User: The target is CmtR, a Cd(II)/Pb(II)-sensing transcriptional regulator from Janibacter.

Target sequence: MLTINTRLDAMHRLGRALADPTRSQILLTLLDSPAYPAELARDPDLTRSNVSNHLACLRDCGIVIAEHEGRRTRYEIVDSHLAQALAALVDITPAVDESSPCIDPGCLVPDCCAGEVDA

Starting minibinder: SSSSSSKDLEDAIALILGILLIAAYFLIKEKDDGDKDAIKEIYKDFKKDLEDAAKEYGIPDEIVKIALKMLEALFKKLT

Folding the sequences together gives this model.
């Protein structure tokens, strides 16, 4: 059985991997599709060595996986559930600002608000 | 908000992000199973985890309020 401190330490390490602005930008790109480091380095604020170092960190933390394709390495998020979790975290920031527009705030009917009035 | 707390704030944000990511991961897995009672238990468990983390690491109340609001938004989004 893991102690509370061991579990919280693992959560800290994961959170620190996410909290870097450059790693966050890389993760947002990978949420759209797998990518090569050269594609990620096209951002004018990123260099190839910076991108490679951040991808290594994300890989070592278990967030992304590297797939070798001859001379190139393709990176993608390791798991579809993790990708959905990351996407949900990104989505809730604007949704927190927009949470008041839902017509029925106590709605237990899953399709009521989502299918007709709201994107 | 004070300069002596900036590293502690970064640590608190990192811990909260880790808890929220893991909460979202489990909510998604239980949503795939369609077990609404399990989803509510996950919400309760991770709310307690945020409150326990706040006590253990001395996380400022205003940050805890934001984290709880984010957890609630995850629950609404994923259920």
């Amino acid at each position: 059985m893991l102690t509370i401190n061991t579990r919280l330490d693992a959560m800290h390490r994961l959170g620190r991997a996410l909290a870097d602005p450059t790693r966050s930008q890389i993760l947002l790109t990978l949420l759209d599709s797998p990518a090569y480091p050269a594609e990620l380095a096209r951002d004018p604020d990123l260099t190839r060595s910076n991108v490679s170092n951040h991808l290594a960190c994300l890989r070592d933390c278990g967030i992304v996986i590297a797939e070798h394709e001859g001379r190139r390495t393709r990176y993608e998020i390791v798991d579809s559930h993790l990708a959905q979790a990351l996407a949900a975290l990104v989505d809730i920031t604007p949704a927190v600002d927009e949470s008041s527009p839902c017509i029925d705030p106590g709605c237990l009917v899953p399709d009521c608000c989502a299918g007709e009035v709201d994107a | 908000s004070s300069s002596s707390s900036s590293k502690d704030l970064e640590d608190a944000i990192a811990l909260i992000l880790g808890i929220l990511l893991i909460a979202a991961y489990f909510l998604i897995k239980e949503k795939d199973d369609g077990d609404k009672d399990a989803i509510k238990e996950i919400y309760k468990d991770f709310k307690k985890d945020l409150e326990d983390a706040a006590k253990e690491y001395g996380i400022p109340d205003e940050i805890v309020k934001i984290a709880l609001k984010m957890l609630e938004a995850l629950f609404k989004k994923l259920t």

Model: Every structure and outcome here is a model's prediction, not an experimental result.

User: For binding to the target, is the I28T and K69L variant an upgrade or a downgrade?

Model: Neither; it is a predicted sideways move, so the starting design remains the current lead. Binder Ile28 rests against target His81, Gln84 and Ala85. Threonine gives up Ala85 but hydrogen-bonds to the His81 backbone, perhaps an even trade. Binder position 69 loses only a faint contact with target Val96.

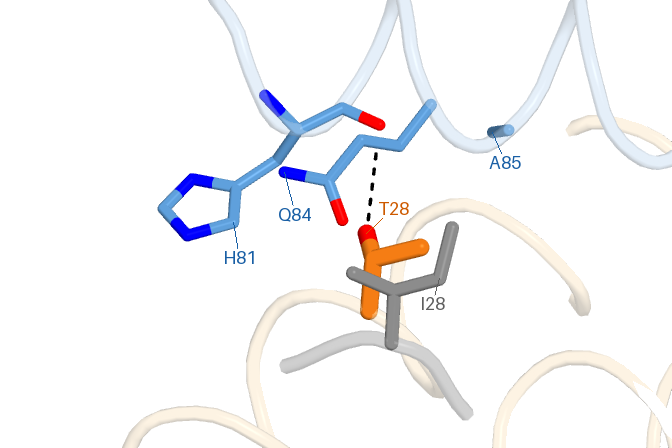
I28T beside target His81, Gln84 and Ala85, with the old side chain gray, the new one orange and target residues blue. These views use one predicted model apiece and draw its polar contacts as dashes; the text counts only contacts that most of the models share.

User: What is the expected affinity change for L20N with Y25F?

Model: None to speak of is expected. Binder Phe25 meets target His81 and Leu82 as tyrosine does, suggesting that the hydroxyl is dispensable. The binder's polar Asn20 only grazes target Leu89, where leucine makes firmer contact.

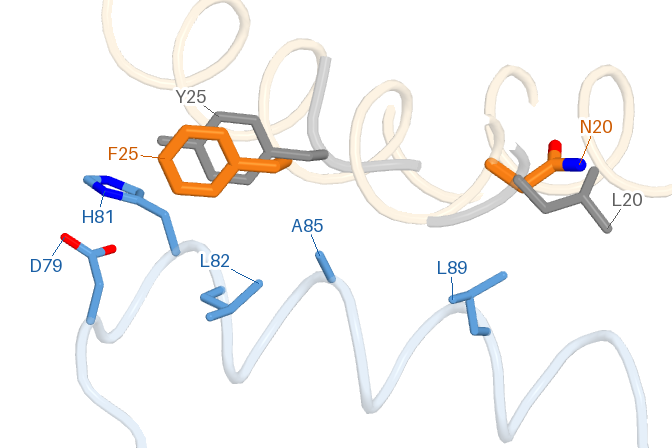
Y25F and L20N near target His81, Leu82 and Leu89.

User: Are K29I, D49Y, D61E and K69R together likely to strengthen binding?

Model: No, they are predicted to be neutral. Binder position 49 exchanges a salt bridge with target Arg7 for ring contact with Met11, which may balance out. Binder Ile29 keeps lysine's contact with target His81, while the other new side chains make no lasting contact.

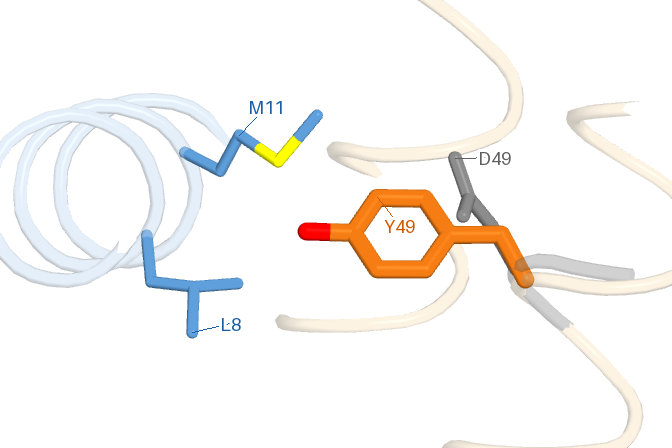
D49Y near target Leu8 and Met11, with the old binder laid onto the new pose.

User: Predict the outcome of L21K with D49N on complex formation.

Model: It is predicted to be strongly disfavoured, with no reliable bound arrangement. Binder Leu21 sits in a hydrophobic pocket of target Leu14, Leu18, Leu82, Ala85, Leu86 and Leu89. Burying a charged lysine there is the likely problem, although D49N also removes the charge that pairs with target Arg7.

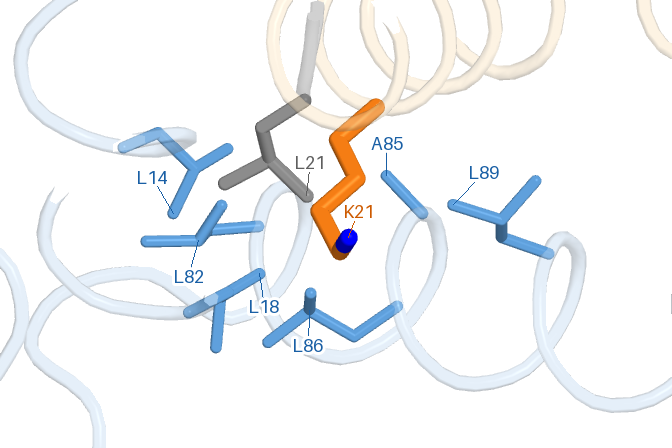
L21K among target Leu14, Leu18, Leu82, Ala85, Leu86 and Leu89.

User: Assume A14V, L20M, D49A and E56I are introduced. Is binding predicted to drop?

Model: No, it's predicted to stay level. Binder Val14 keeps target Gly15 and Arg16 and adds His12, while binder Met20 still meets target Leu89. Binder Ala49 loses the salt bridge to target Arg7, so that pairing seems nonessential. Binder position 56 stays marginal.

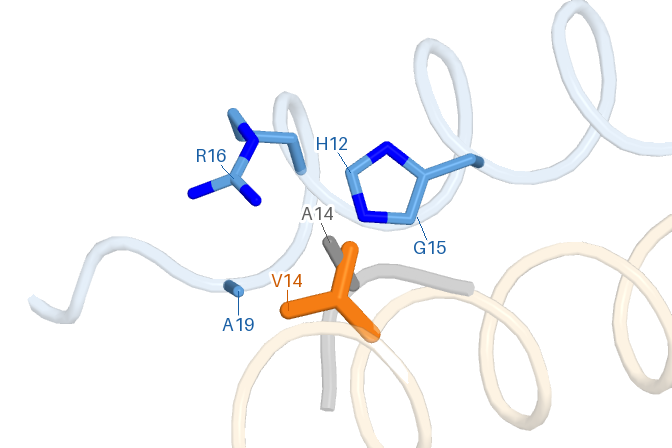
A14V beside target His12, Gly15 and Arg16.

User: Is the L17A, I19L, A24V and I28M variant an upgrade or a downgrade?

Model: A predicted downgrade. Binder Leu19 and Met28 keep their predecessors' partners, Ala17 loses a light touch on target Gly15 and Leu18, and binder Val24 reaches target Leu89 as well as Ala85. The binder shifts, and its third helix loses packing against target Ala88, Leu89 and Asp91. Extra bulk at position 24 may wedge the surfaces apart, but no change is isolated.

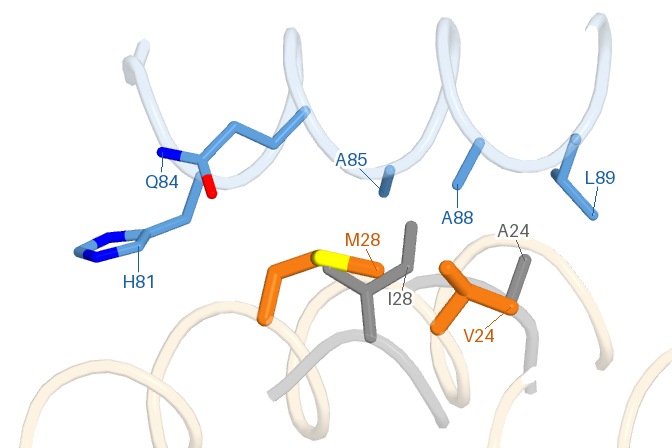
I28M and A24V near target His81, Gln84, Ala85 and Leu89.

User: What is the expected affinity change for A14N?

Model: Essentially none is predicted. Binder Asn14 lies against target Gly15 and Arg16 just as alanine does, so this site appears to accept a modestly larger, polar side chain.

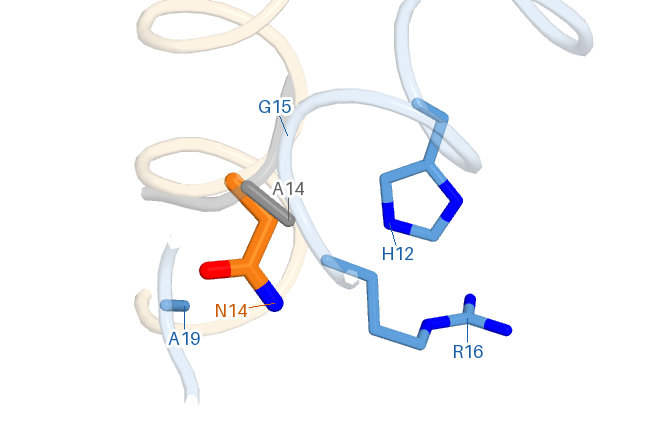
A14N beside target His12, Gly15 and Arg16.

User: Are L21G, Y25M, D49E and L78W likely to strengthen binding?

Model: No, they are predicted to weaken it greatly, leaving no trustworthy placement of the binder. Glycine at binder position 21 would empty the target's hydrophobic pocket, a reading consistent with the L21K variant. Losing the ring beside target His81, or crowding target Ala88 with tryptophan, could also contribute.

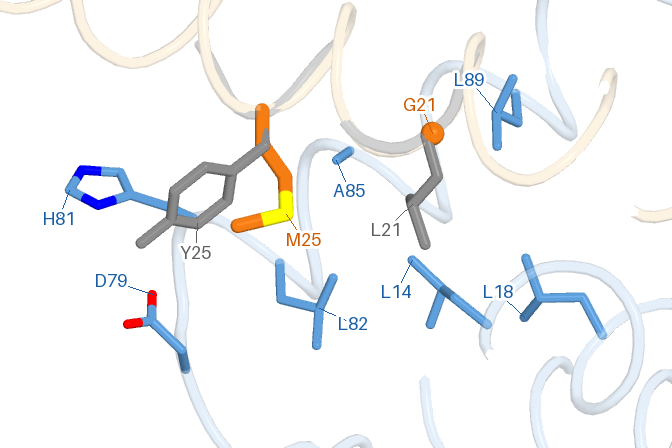
L21G and Y25M laid onto the earlier design's pose, near target Leu14, Leu18, His81 and Leu82.

User: Predict the outcome of L15F with K69E on complex formation.

Model: It is predicted to be unaffected. Binder Phe15 covers target Leu8 and His12 as leucine does, one hydrophobic group standing in for another. Binder Glu69 gives up only lysine's glancing contact with target Val96.

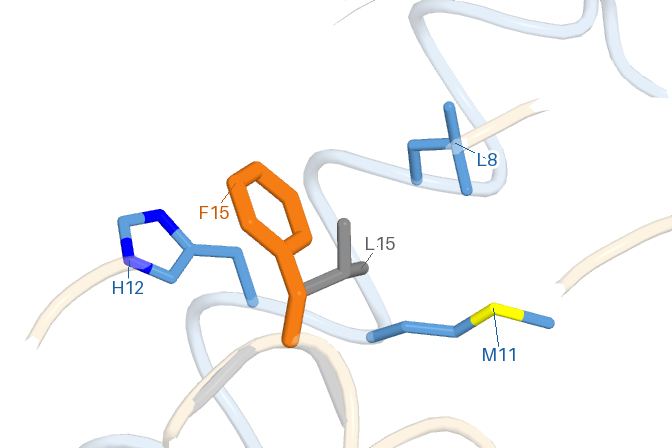
L15F beside target Leu8, Met11 and His12.

User: Assume D11E and L17F are introduced. Is binding predicted to drop?

Model: No, it's predicted to hold steady. Binder Glu11 keeps the salt bridge to target Arg16 and the backbone hydrogen bond with His12, and engages that histidine more closely, without evident benefit. Binder Phe17, like leucine, only skims target Gly15 and Leu18.

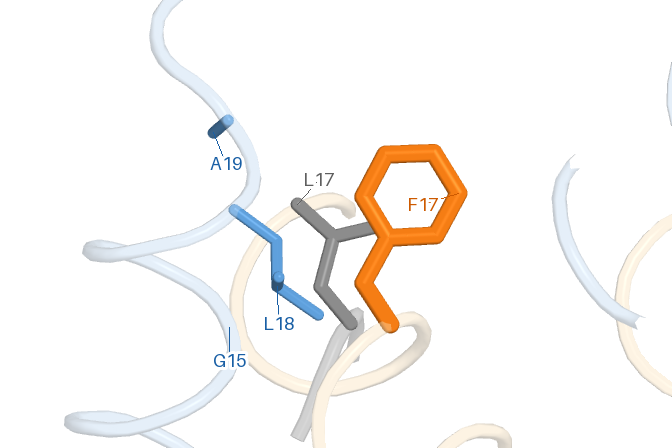
L17F near target Gly15, Leu18 and Ala19.

User: Is A53V an upgrade or a downgrade?

Model: Neither, by prediction, so the starting design is still the current lead. Ala53, in the binder's second helix, just brushes target Leu8, and valine makes no stable contact, so little seems at stake.

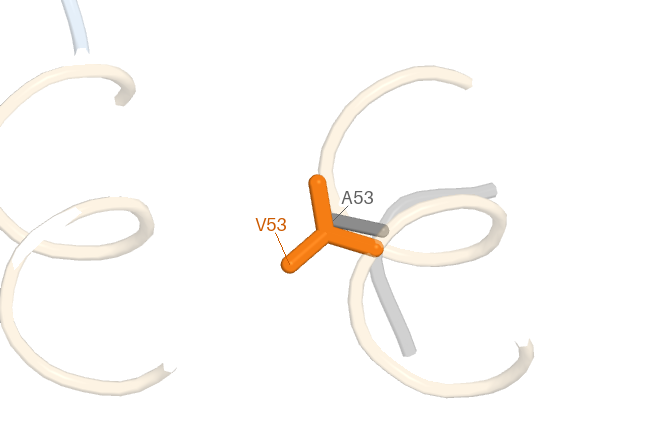
A53V, with the old binder laid onto the new pose and no target residue close enough to draw.

User: What is the expected affinity change for Y57R?

Model: A predicted increase, and this variant becomes the current lead. Tyr57, in the binder's second helix, leans on target Leu8. Arginine keeps that contact and adds a hydrogen bond to target Asn5 and a salt bridge with Asp9. Binder Glu56 also settles against target Leu8. Arginine's long aliphatic stem and charged tip plausibly suit this hydrophobic spot with its polar, acidic rim.

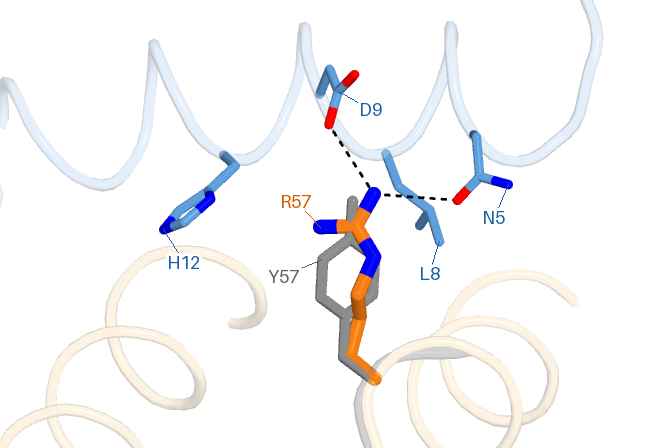
Y57R near target Asn5, Leu8 and Asp9, with the old binder laid onto the new pose.

User: Is A14G with L15F likely to strengthen binding?

Model: No, it is predicted to weaken it. Binder Ala14 fits against target Gly15 and Arg16, and binder Leu15 against target Leu8, Met11 and His12, but both replacements make only slight contact. Binder Arg57 also loses its hydrogen bond to target Asn5. Since L15F is tolerated in an earlier variant, suspicion falls on glycine, which removes a methyl group and tends to loosen helices.

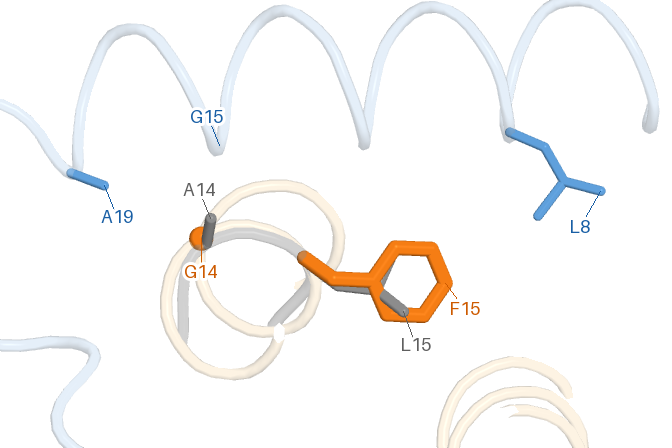
A14G and L15F near target Leu8, Gly15 and Ala19, with the old binder laid onto the new pose.

User: Predict the outcome of G18V, E51K, K69V and M70Y on complex formation.

Model: It is predicted to be heavily disfavoured. Binder Gly18 lies close to target Met11, Leu14 and Gly15. Valine presses on Met11 and Leu14, while binder Leu20 and Leu21 lose target Leu89 and Leu14 respectively. A side chain here may prop the helices apart, though it is not tested alone. Binder Tyr70 keeps methionine's contacts with target Ile92 and Val96, and the other changes make little or no contact.

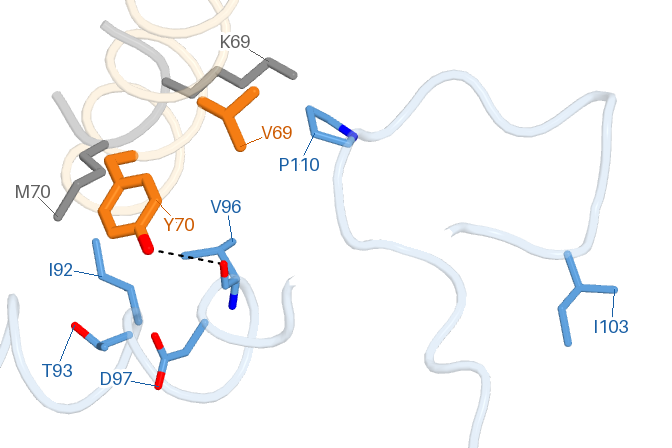
M70Y and K69V near target Ile92, Thr93 and Val96.

User: Assume I22T and D32E are introduced. Is binding predicted to drop?

Model: No, it's predicted to rise, and both changes join Y57R in the current lead. Binder Glu32 keeps aspartate's hydrogen bond to target His81 and also lies against that residue, perhaps thanks to its extra length. Binder Thr22 retains target Met11 but loses Leu14, and binder Asp49 gains contact with target Met11. Neither change can be credited separately.

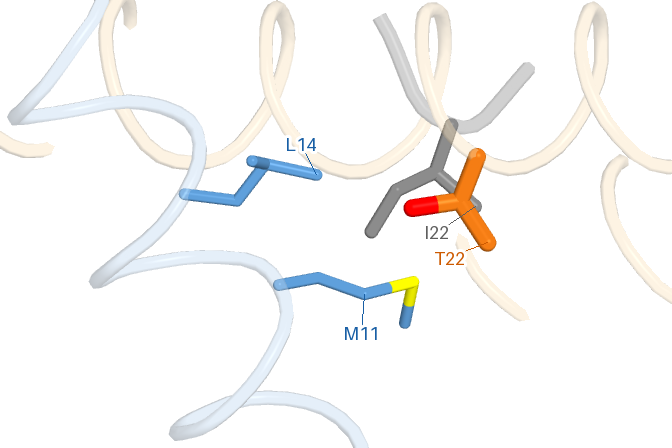
I22T beside target Met11 and Leu14.

User: Is the S3P and D52V variant an upgrade or a downgrade?

Model: A predicted sideways move, so it is not kept. Binder Val52 touches target Ile4 as aspartate does, and the better hydrophobic match brings no clear gain. Binder position 3, in a loop, has no steady partner either way.

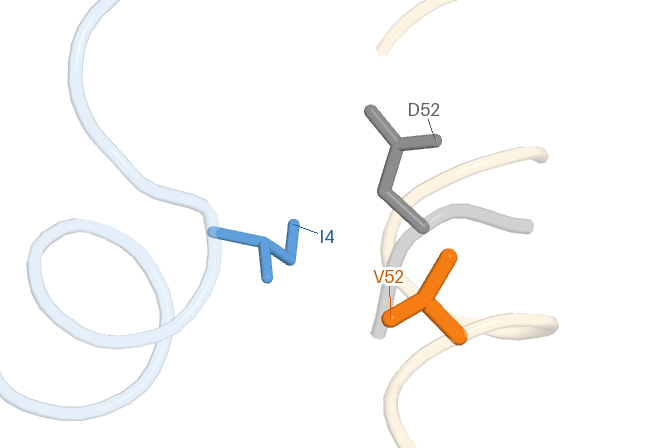
D52V beside target Ile4.

User: What is the expected affinity change for D11S, F46K, M70E and K77E?

Model: A predicted decrease. Binder Lys46 gives up phenylalanine's contact with target Met11 and puts a positive charge near Arg7. Binder Glu77 loses the salt bridge to target Asp91, and binder Glu70 sets a charge against hydrophobic target Ile92. Any of these mismatches could be responsible. Binder Ser11 still hydrogen-bonds to target His12.

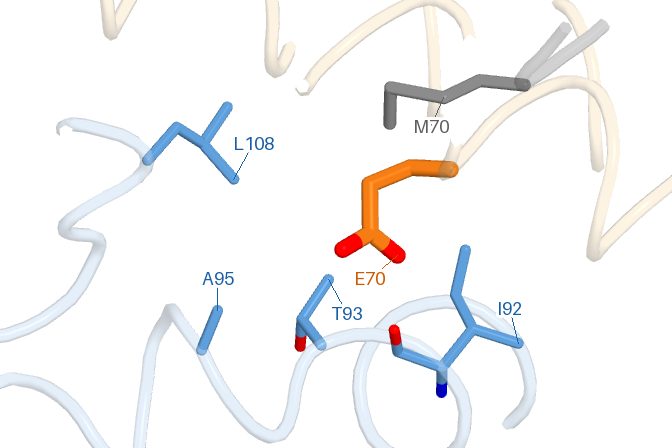
M70E near target Ile92, Thr93 and Ala95.

User: Are S2H, I16V, D49Y and D52V likely to strengthen binding?

Model: Yes, that is the prediction, and all enter the current lead. Binder Tyr49 replaces the salt bridge to target Arg7 with a hydrogen bond, stays against Arg7 and Met11, and reaches target Ile4, which binder Val52 also touches. Binder His2 and Val16 make no steady contact. D49Y and D52V each appear in an earlier neutral variant, so the gain may depend on their covering Ile4 together, or on the surrounding changes.

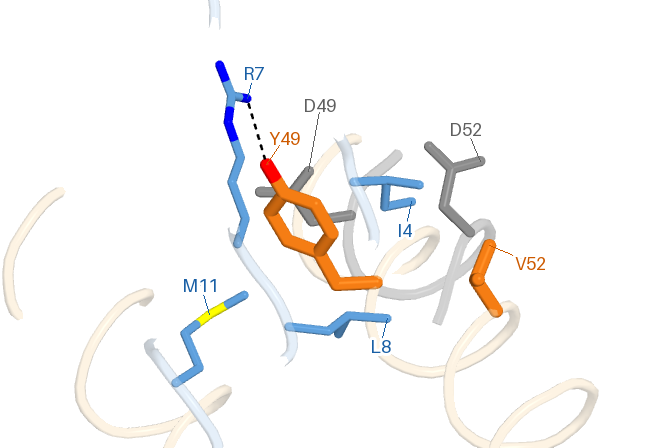
D49Y and D52V near target Ile4, Arg7, Leu8 and Met11.

User: Predict the outcome of G18I with L20F on complex formation.

Model: It is predicted to be strongly disfavoured, with no dependable bound structure, and the current lead stands. As in the G18V variant, a branched side chain at binder position 18 probably lacks room beside target Met11, Leu14 and Gly15. Binder position 20, next to target Leu89, tolerates asparagine and methionine, though phenylalanine's bulk may add to the harm.

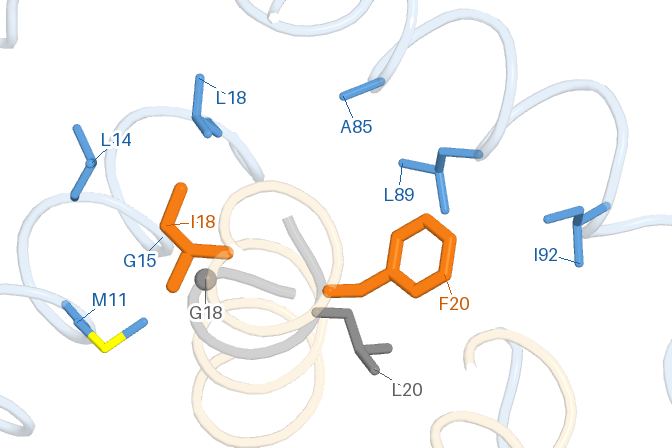
G18I and L20F near target Met11, Leu14, Gly15 and Leu89.

User: Which design is best overall?

Model: The one carrying S2H, I16V, I22T, D32E, D49Y, D52V and Y57R, which is predicted to be far better than the start and has a confidently modelled interface.

Final sequence: SHSSSSKDLEDAIALVLGILLTAAYFLIKEKEDGDKDAIKEIYKDFKKYLEVAAKERGIPDEIVKIALKMLEALFKKLT

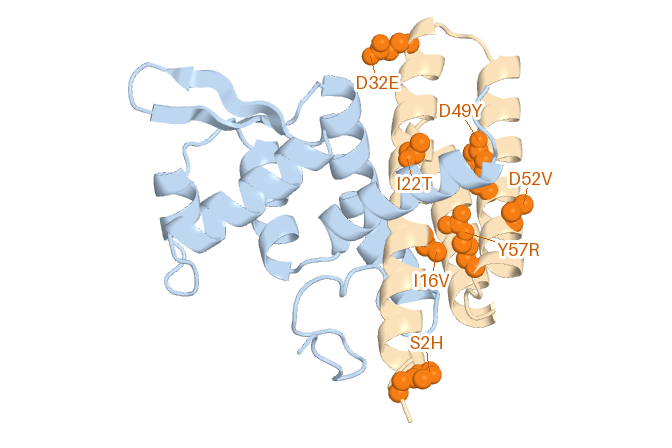
The whole final complex, with the target pale blue, the binder pale orange and side chains that differ from the start as orange spheres.

User: What does this target want from a binder?

Model: The predictions favour a first helix that fits closely, with hydrophobic Leu21 in the target's leucine-rich pocket and small residues at binder positions 18 and 24. Binder position 14 accepts alanine, valine or asparagine. Further along, an aromatic ring at 25 and a hydrogen-bonding glutamate at 32 suit target His81.

On the binder's second helix, the clearest preference is Arg57, which pairs with target Asn5 and Asp9 and is the only gain traced to a single change. Binder Phe46, Tyr49 and Val52 supply aromatic and aliphatic cover for target Met11 and Ile4. On the third helix, the favoured design sets nonpolar Met70 and Leu74 against target Ile92, and positive Lys77 against target Asp91.

The predictions argue against charge or glycine at binder position 21, branched bulk at 18, glycine at 14, and like charges facing target Arg7 or Asp91. Each of these cautions is inferred from variants with several changes.